# Tuning an antibody Fv against a RelE/ParE family toxin

The target was a type II toxin-antitoxin system RelE/ParE family toxin from Pseudomonadota.

Target sequence: MKIVYLESAGDDLLWMRQYYESVFPEGRSRAQKQFHAVENLLLANPFIGHETHRKSVREFSIPKTPFSFIYRVWPERIEVLRVWDERQNRSILDD

Starting Fv, numbered sequentially along each chain (H: marks heavy, L: marks light, and target residues have no prefix): VH: EVQLVESGGGLVQPGGSLRLSCAASGFSISDDSIHWVRQAPGKGLEWVAEFDPYVDNTYYADSVKGRFTISADTSKNTAYLQMNSLRAEDTAVYYCARGELLFPRRSGLSDFDYWGQGTLVTVSS VL: DIQMTQSPSSLSASVGDRVTITCRASQSIRKYLAWYQQKPGKAPKLLIYSTSTLRSGVPSRFSGSRSGTDFTLTISSLQPEDFATYYCQQGYSTPSTFGQGTKVEIK

In silico complex, binder last:
């Protein structure tokens, strides 16, 4: 089982890096640890995220950050579609 | 503030050994990858080695495989480059650099957001 | 291994000039291209990562772009502090590789 980040998540990951570089640098270390802890949790429990209104798409919040994984589960991989900043208008969330 | 400080450079004869140190502060080397990048006098940059803490693995340029070993001591927040069987073409300034790793690892590299000042290694008879 | 071919190797420019440096990858590196500035006797400094994202504190006169495997660093109006050597770097696959560098000199 592995995690794959789709190109649709690329700009989200860049925003997350920029956020912890420029806006909230003191939160970087905790966010980094939380992000990796959630990756490990999803690998161990792929279906732990709640189902969304989109078929096959699940969501799991990264604790103590404004970000969530938006993902799908396959037999041999987890596909991350977005790493969504929950402070944004959810109507622009694209899946 | 993030800082990296290299030490351990010097003059050594061909076939000799040196160990370079990279002392990190302002972040934990258990959280971000550490790379060594070298620059021969008057030349460009060459990536040498990586320690990736999340997959607990090391990577090397073909030019140094089997001769150089990167390692880390998280209790001292310090990475090392053990250089053996040194050759004249290993003469360079050696930089350590942080590979920024908020995101999942793929084998290989990210970009290098912080660099040390470099330490000179001269391999000459 | 992915080769990064950077051009030109050097150029002379005046303050206020628009400067363009190109870097070509021998195969796809997607967006994983960074640009560095290096002044004599100093370590490289990251300017741009992921093709076009400026690092915090880098002046907006620097920009990056991509067309396929061709990448461009542009300085829209060259300043005295911009005279340096510039390197591109791919961070897509091991081993990471750099372009040969472009020296930007005052003239």
């Amino acid at each position: 089982m592995k995690i794959v980040y789709l190109e649709s998540a690329g700009d989200d990951l860049l925003w997350m890096r920029q956020y912890y570089e420029s806006v909230f640098p003191e939160g970087r270390s905790r966010a980094q640890k939380q992000f990796h802890a959630v990756e490990n949790l999803l690998l161990a429990n792929p279906f732990i995220g709640h189902e969304t209104h989109r078929k096959s798409v699940r969501e799991f919040s990264i604790p103590k950050t404004p970000f969530s994984f938006i993902y799908r589960v396959w037999p041999e991989r987890i596909e991350v579609l977005r790493v969504w900043d929950e402070r944004q208008n959810r109507s622009i969330l694209d899946d | 503030e993030v800082q990296l400080v290299e030490s351990g450079g010097g003059l050594v004869q061909p076939g000799g050994s040196l160990r370079l140190s990279c002392a990190a502060s302002g972040f934990s080397i258990s959280d971000d990858s550490i790379h060594w990048v070298r620059q021969a006098p008057g030349k460009g940059l060459e990536w040498v080695a990586e320690f990736d803490p999340y997959v607990d693995n090391t990577y090397y340029a073909d030019s140094v495989k089997g001769r150089f070993t990167i390692s880390a001591d998280t209790s001292k927040n310090t990475a090392y480059l053990q250089m053996n069987s040194l050759r004249a073409e290993d003469t360079a300034v050696y930089y350590c650099a942080r590979g920024e790793l908020l995101f999942p690892r793929r084998s290989g590299l990210s970009d290098f957001d912080y660099w040390g000042q470099g330490t000179l290694v001269t391999v000459s008879s | 291994d992915i080769q990064m071919t950077q051009s030109p190797s050097s150029l002379s420019a005046s303050v206020g000039d628009r400067v363009t440096i190109t870097c070509r990858a021998s195969q796809s590196i997607r967006k994983y291209l960074a640009w560095y500035q290096q002044k004599p006797g100093k370590a490289p400094k990251l300017l741009i990562y992921s093709t076009s994202t400026l690092r915090s504190g880098v002046p907006s006169r620097f920009s990056g772009s991509r067309s396929g495997t061709d990448f461009t660093l542009t300085i829209s109006s060259l300043q005295p502090e911009d005279f340096a050597t510039y390197y591109c770097q791919q961070g897509y696959s091991t081993p990471s590789t750099f372009g040969q560098g472009t020296k930007v000199e005052i003239k």

All structures and effects on binding are a model's predictions, not measurements.

## Trial 1: H:F103P

The H:F103P mutant was predicted to bind the target about as well as the baseline, at this point the starting design. In CDR-H3, the phenylalanine had rested against L13. Proline kept that contact and also reached R17, so a smaller ring seemed to serve equally well. The substitution was not kept.

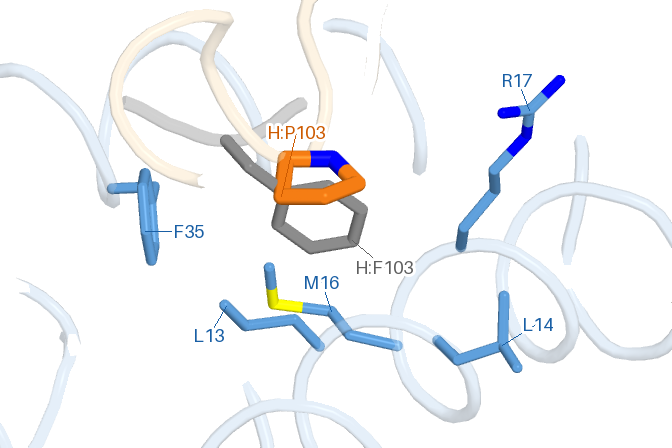
H:F103P near L13, M16 and R17, with the old side chain in gray, the new one in orange and target residues in blue. In every panel, a dashed line is a polar contact in that particular model; a bond that most other predictions lack is treated as absent in the text.

## Trial 2: H:E100Q + H:F103P + H:R106I

These CDR-H3 substitutions left the predicted hold on the target about as it was. H:E100 had formed salt bridges with R17 and R28, whereas neutral glutamine lay against R17 and hydrogen-bonded to R28. Proline stayed on L13, and H:I106 met Y5, where arginine had made no lasting contact. Added packing may have offset the lost charge pairing. The baseline stood.

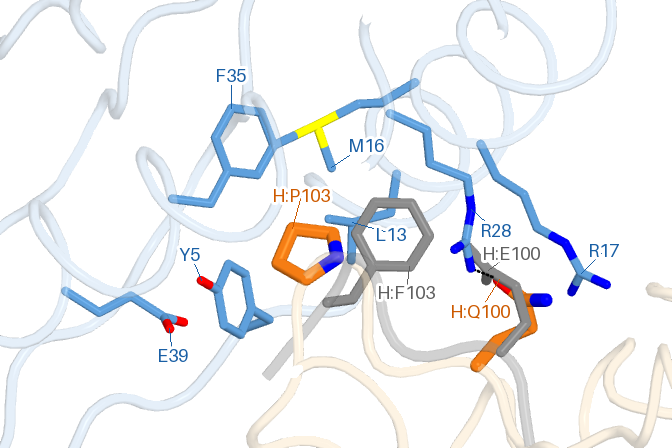
H:F103P and H:E100Q with Y5, L13, R17 and R28.

## Trial 3: L:K31D

Upon L:K31D, the complex was predicted to form more readily. This CDR-L1 lysine had made a salt bridge with D11, while aspartate had no persistent partner, so the local contacts did not explain the gain.

The benefit may have come from adjustments elsewhere. H:L102 gained F35, H:F103 gained Y5, and H:Y54 hydrogen-bonded to N40, although H:P104 left Y5 and F35 and L:Y49 lost its hydrogen bond to E21. This design became the baseline.

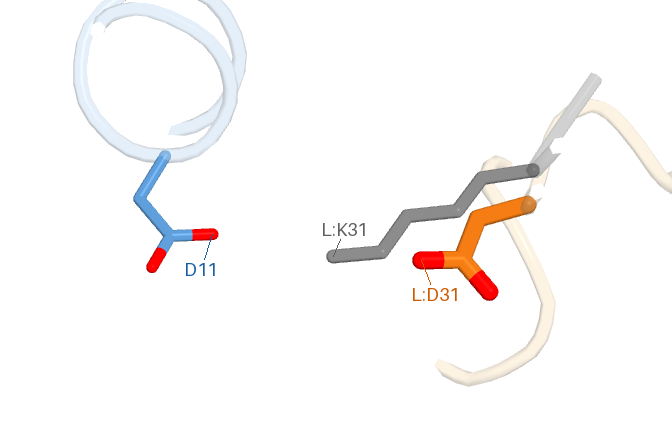
L:K31D beside D11.

## Trial 4: H:L102F

Modeling suggested that, upon H:L102F, the binder lost affinity for the target. Leucine had sat against M16, Q32 and F35. The larger ring kept M16 and Q32 and added Y20 and A31, but missed F35. Next door, H:F103 lost Y5 and M16, and the H:L101 backbone lost its hydrogen bond to Q32. Adjacent phenylalanines may have been hard to accommodate, and leucine stayed.

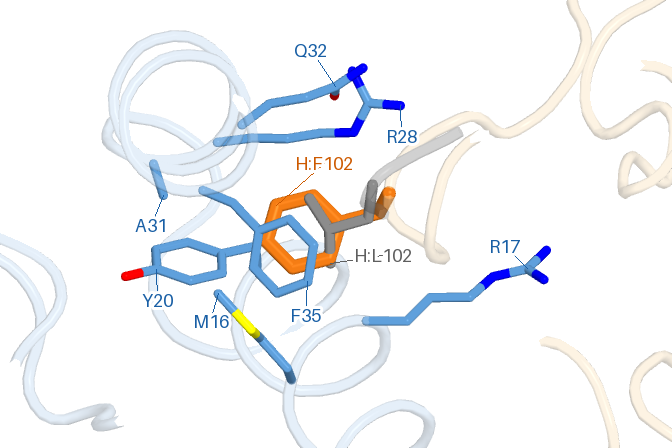
H:L102F among M16, Y20, A31, Q32 and F35.

## Trial 5: H:D32E + H:R105K + H:D111W

The H:D32E + H:R105K + H:D111W variant was predicted to bind far less avidly than the baseline. The model could not place it reliably, so there were no new contacts to read.

H:D32 in CDR-H1 had paired with R28 and hydrogen-bonded to Q32. In CDR-H3, H:R105 had lain along I3, E39 and L43 and hydrogen-bonded to N40, while H:D111 had paired with R17. Two substitutions preserved charge but altered shape, and the third replaced an acid with a bulky ring. Their effects could not be separated, and none was kept.

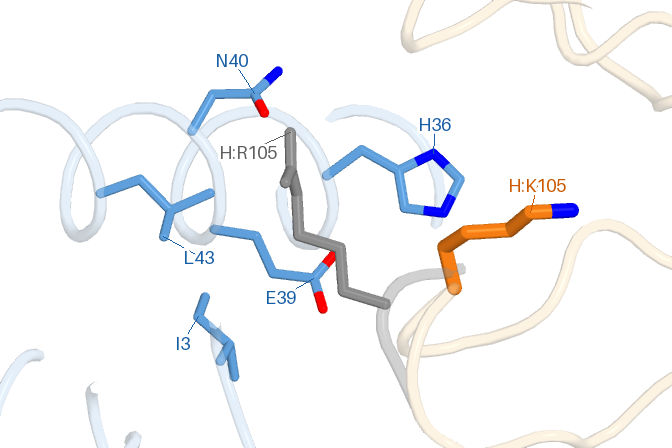
H:R105K with I3, H36, E39, N40 and L43.

## Trial 6: H:D32N

The H:D32N mutant was expected to bind less avidly than the baseline. Asparagine resembles aspartate in size but has no charge. It lost the salt bridge to R28 and only grazed Q32, and neighboring H:D31 lost its salt bridge to K33. This suggested that the carboxylate helped anchor CDR-H1, and aspartate stayed.

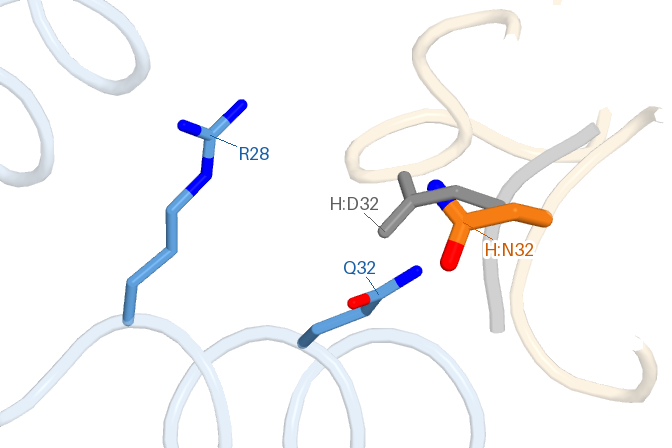
H:D32N beside R28 and Q32.

## Trial 7: H:R106I

H:R106I left the modeled hold on the target looser. Isoleucine touched Y5 and L13, just as arginine did in this baseline, so it brought no new partners. H:R105 gained a salt bridge to E39, but H:L102 lost F35, H:F103 lost Y5 and H:Y54 lost N40. The branched side chain may have unsettled the surrounding loop, and it was not adopted.

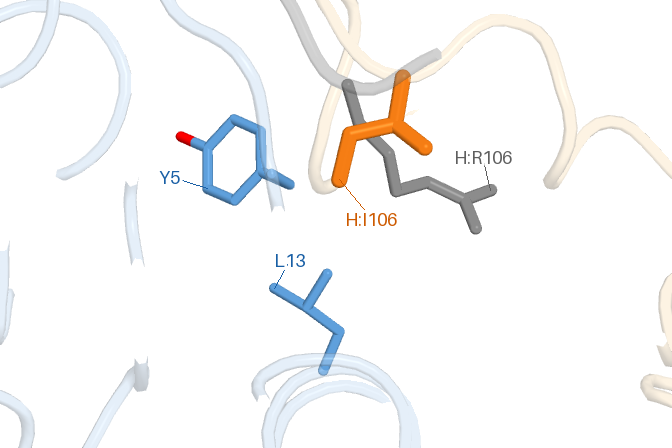
H:R106I against Y5 and L13.

## Trial 8: H:Y54T + H:R105L + L:R55Y

With these substitutions, the complex was predicted to form less readily. In CDR-H2, H:Y54 had leaned on H36 and hydrogen-bonded to N40, but the shorter threonine hardly reached H36. H:L105 retained none of arginine's contacts. In CDR-L2, tyrosine lay against E21 where L:R55 had made a salt bridge. Each position gave up a polar interaction, so any could have contributed. The baseline was unchanged.

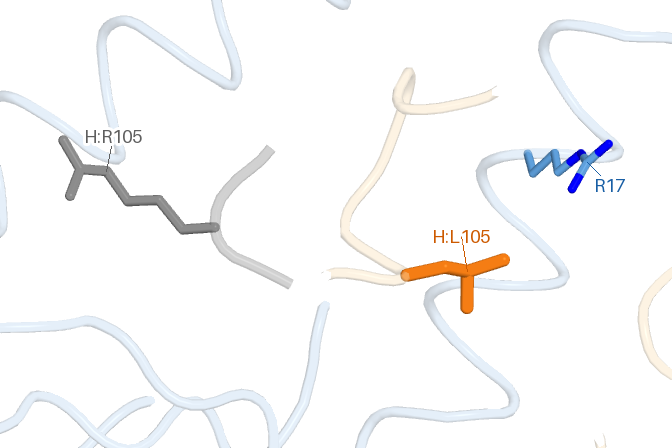
H:R105L with R17, showing the old binder superimposed on the new pose.

## Trial 9: H:D32P + L:R55T + L:S56Y

Modeling suggested that, upon H:D32P + L:R55T + L:S56Y, the binder lost much of its affinity. No dependable binding arrangement emerged. The original residues had supplied salt bridges from H:D32 to R28 and L:R55 to E21, and a hydrogen bond from L:S56 to S22. The replacements removed both charges, constrained the CDR-H1 backbone and added bulk to CDR-L2. No single cause could be isolated, and the set was dropped.

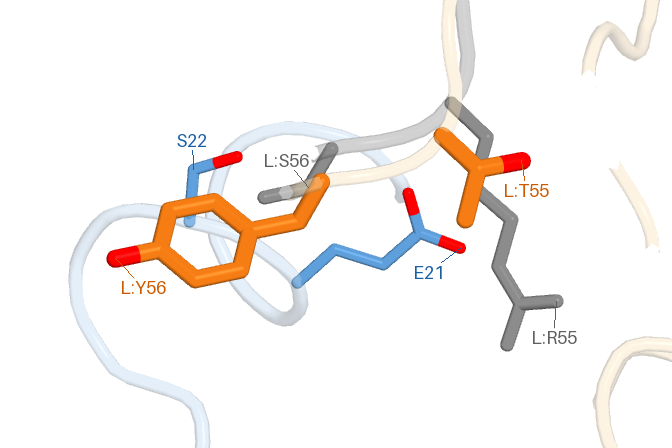
L:S56Y and L:R55T near E21 and S22.

## Trial 10: H:D31S + H:R98T + L:Y49F

This variant was likely to bind less avidly than the baseline, according to the model. H:D31 had engaged Q32 and K33, but serine merely brushed H36. H:T98 removed an arginine that had sat near the like-charged R28. In the framework, L:Y49 had covered L14 and R17, while phenylalanine met R17, Q18 and E21.

The binder shifted on the target, gaining salt bridges elsewhere but losing the grip of H:D32 on R28 and Q32. Any relief of repulsion was apparently outweighed, and the set was not kept.

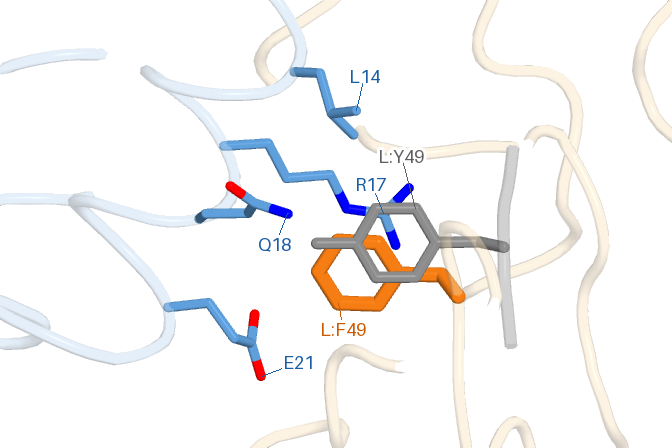
L:Y49F among L14, R17, Q18 and E21.

## Trial 11: H:F103T + H:R105I + L:S56M

The triple mutant was expected to bind less avidly than the baseline. H:F103 had spanned Y5, L13, M16, F35 and F69, while threonine reached only L13 and R17. H:I105 found no stable partner, and L:M56 rested on S22 without serine's hydrogen bond. Thinner CDR-H3 packing was a plausible cause, though not an isolated one. The baseline remained.

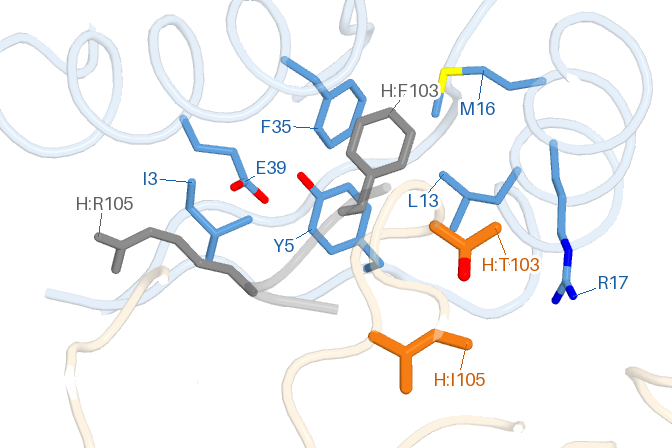
H:F103T and H:R105I with Y5, L13, M16, R17, F35 and E39.

## Trial 12: H:R105L

H:R105L alone left the predicted hold looser. Arginine had extended along I3, E39 and L43 to make its hydrogen bond with N40, whereas leucine touched only H36. H:Y54 also lost N40, and H:L102 lost F35. In this baseline, the position seemed to favor arginine's long reach and polar tip, consistent with the earlier sets that replaced it. Arginine stayed.

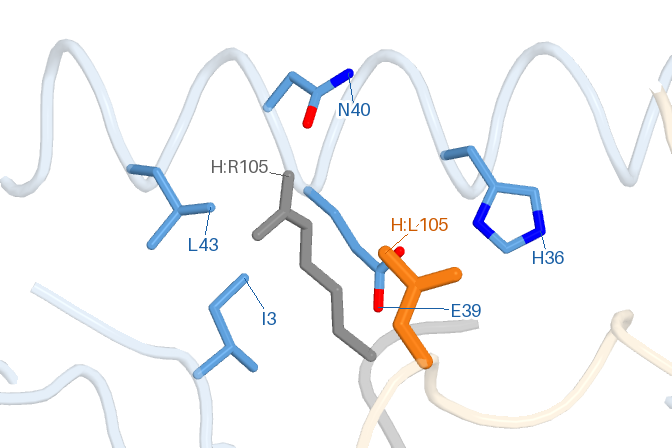
H:R105L with I3, H36, E39, N40 and L43.

## Trial 13: H:L102F + H:F103P + H:R106I

Upon H:L102F + H:F103P + H:R106I, the complex was predicted to form more readily. H:F102 kept leucine's contacts with M16, Q32 and F35 and added Y20, R28 and A31, while its backbone hydrogen-bonded to R28. H:P103 covered less than phenylalanine had, settling on M16 and R17. H:I106 extended from Y5 and L13 to L6 and E7.

Separately, H:L102F and H:R106I had each lowered predicted binding, and H:F103P had been neutral in the starting design. The gain therefore appeared cooperative. Perhaps compact proline made room for the new ring and shaped the loop so that isoleucine could reach farther. All three entered the baseline.

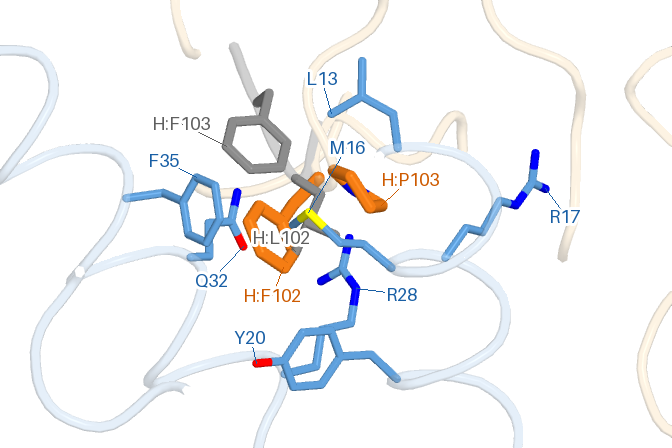
H:L102F and H:F103P with M16, R17, Y20, R28, Q32 and F35.

## Trial 14: H:F102Q

Modeling suggested that, upon H:F102Q, the binder suffered a large loss of affinity. Phenylalanine had nestled among the helical residues M16, Y20, R28, A31, Q32 and F35. With glutamine, the model found no convincing placement for the binder. A flexible, polar side chain was presumably a poor match for this largely hydrophobic site, and phenylalanine stayed.

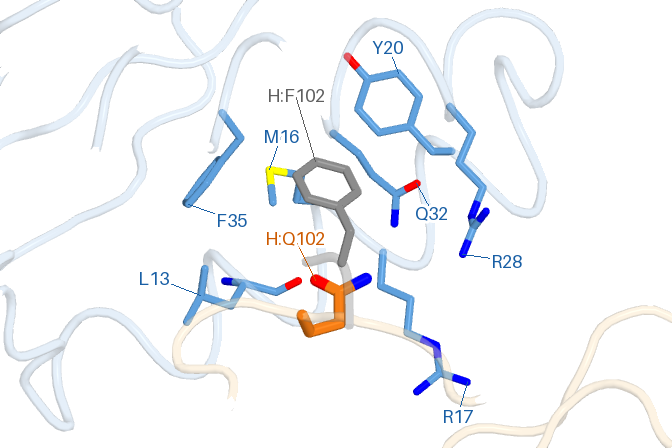
H:F102Q near M16, Y20, R28, Q32 and F35.

## Trial 15: L:R55Q

The L:R55Q variant was predicted to bind far less avidly than the baseline. Arginine had formed a salt bridge with E21, which the shorter, neutral glutamine scarcely touched. L:Y49 and L:T53 both lost L14, and H:R105 came close to the like-charged R17. These wider changes suggested that arginine helped position the binder beyond its own charge pair. It was retained.

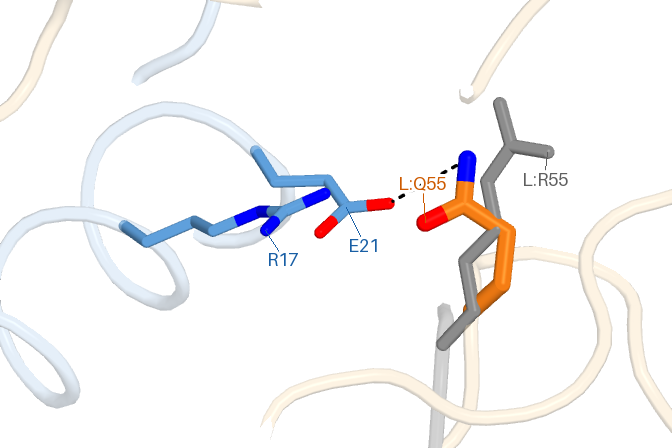
L:R55Q near R17 and E21.

## Trial 16: H:D32F + H:P104H + H:D111S

This mutant was expected to bind much less avidly than the baseline. H:F32 lay against R28 without aspartate's salt bridge, and H:S111 offered R17 a hydrogen bond in place of another salt bridge. H:H104 kept proline's contact with Y5 and added a hydrogen bond to E39.

H:E100 also lost its pairing with R17, and H:F102 its backbone bond to R28. Weaker charge pairing with both target arginines probably mattered, though losing proline could also have altered the loop. The set was dropped.

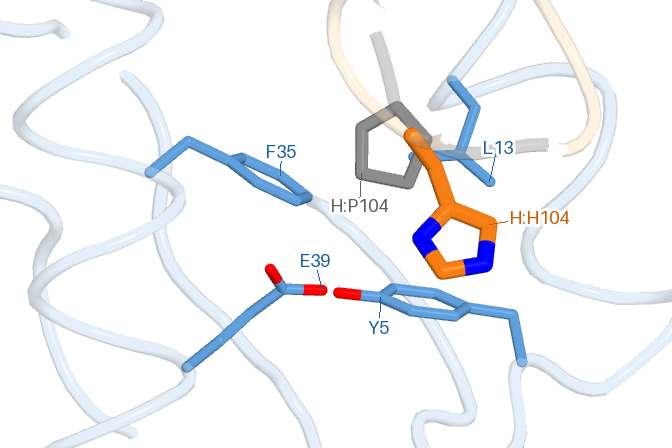
H:P104H with Y5, L13, F35 and E39.

## Trial 17: H:E100Q

H:E100Q left the predicted hold on the target tighter. Glutamate had formed salt bridges with R17 and R28, while glutamine made just a hydrogen bond to R17. The salt bridge from L:R55 to E21 also disappeared, so that pair alone was unlikely to explain trial 15.

The contacts did not account for the gain. With H:D32 and H:D111 already pairing with the target arginines, a neutral amide may have been easier to bury than another acid. The substitution was kept.

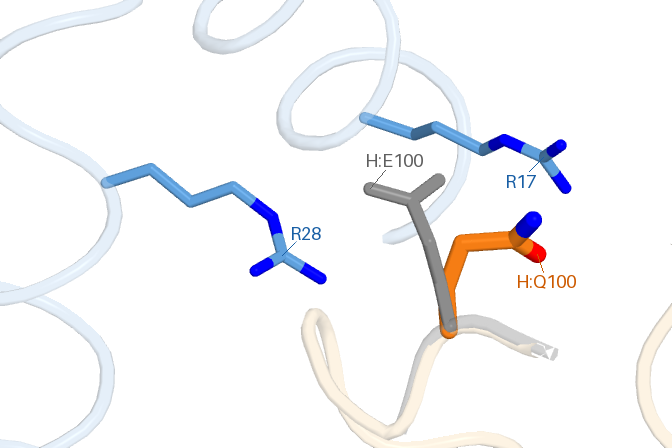
H:E100Q beside R17 and R28.

## The final design

The best design combined L:K31D with H:E100Q + H:L102F + H:F103P + H:R106I. It was predicted to bind far better than the starting Fv, with a confidently modeled interface.

Final sequence: VH: EVQLVESGGGLVQPGGSLRLSCAASGFSISDDSIHWVRQAPGKGLEWVAEFDPYVDNTYYADSVKGRFTISADTSKNTAYLQMNSLRAEDTAVYYCARGQLFPPRISGLSDFDYWGQGTLVTVSS VL: DIQMTQSPSSLSASVGDRVTITCRASQSIRDYLAWYQQKPGKAPKLLIYSTSTLRSGVPSRFSGSRSGTDFTLTISSLQPEDFATYYCQQGYSTPSTFGQGTKVEIK

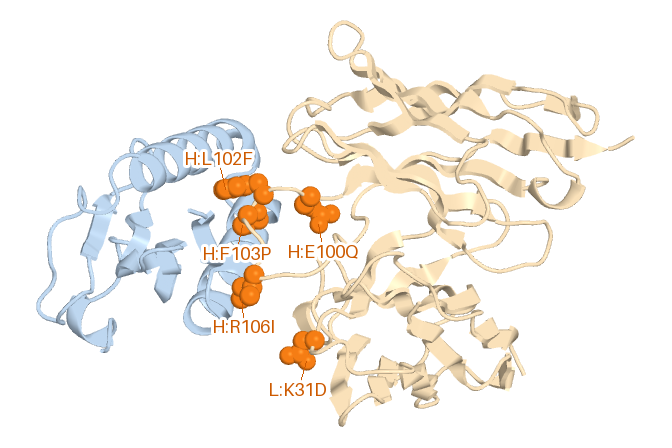
The final complex, with the target in pale blue, the binder in pale orange and side chains that differ from the start as orange spheres.

## What this target wants from a binder

The predictions favored a hydrophobic CDR-H3 whose residues fit together. At its center was aromatic H:F102, against M16, Y20, A31, Q32 and F35. Compact H:P103 covered M16 and R17, H:P104 met Y5 and F35, and H:I106 lay along Y5, L6, E7 and L13. The phenylalanine and isoleucine were favored together with H:P103, but not as lone substitutions.

Around that core, the models favored selective charge pairing: H:D32 with R28, H:D111 with R17, and neutral H:Q100 hydrogen-bonding to R17. The evidence for H:D111 came only from combined substitutions. H:Y54 on H36, L:Y49 on L14 and R17, and small, polar L:S56 on S22 lined the edges. Aspartate was preferred to lysine at L:31, despite making no lasting contact.

The predictions argued against a polar side chain at H:102, removing the charge at H:32, or replacing L:R55 or H:R105, although neither arginine held a steady contact in the final model. They also cautioned against judging a design by its salt bridges, since two of the three predicted improvements came from substitutions that gave them up.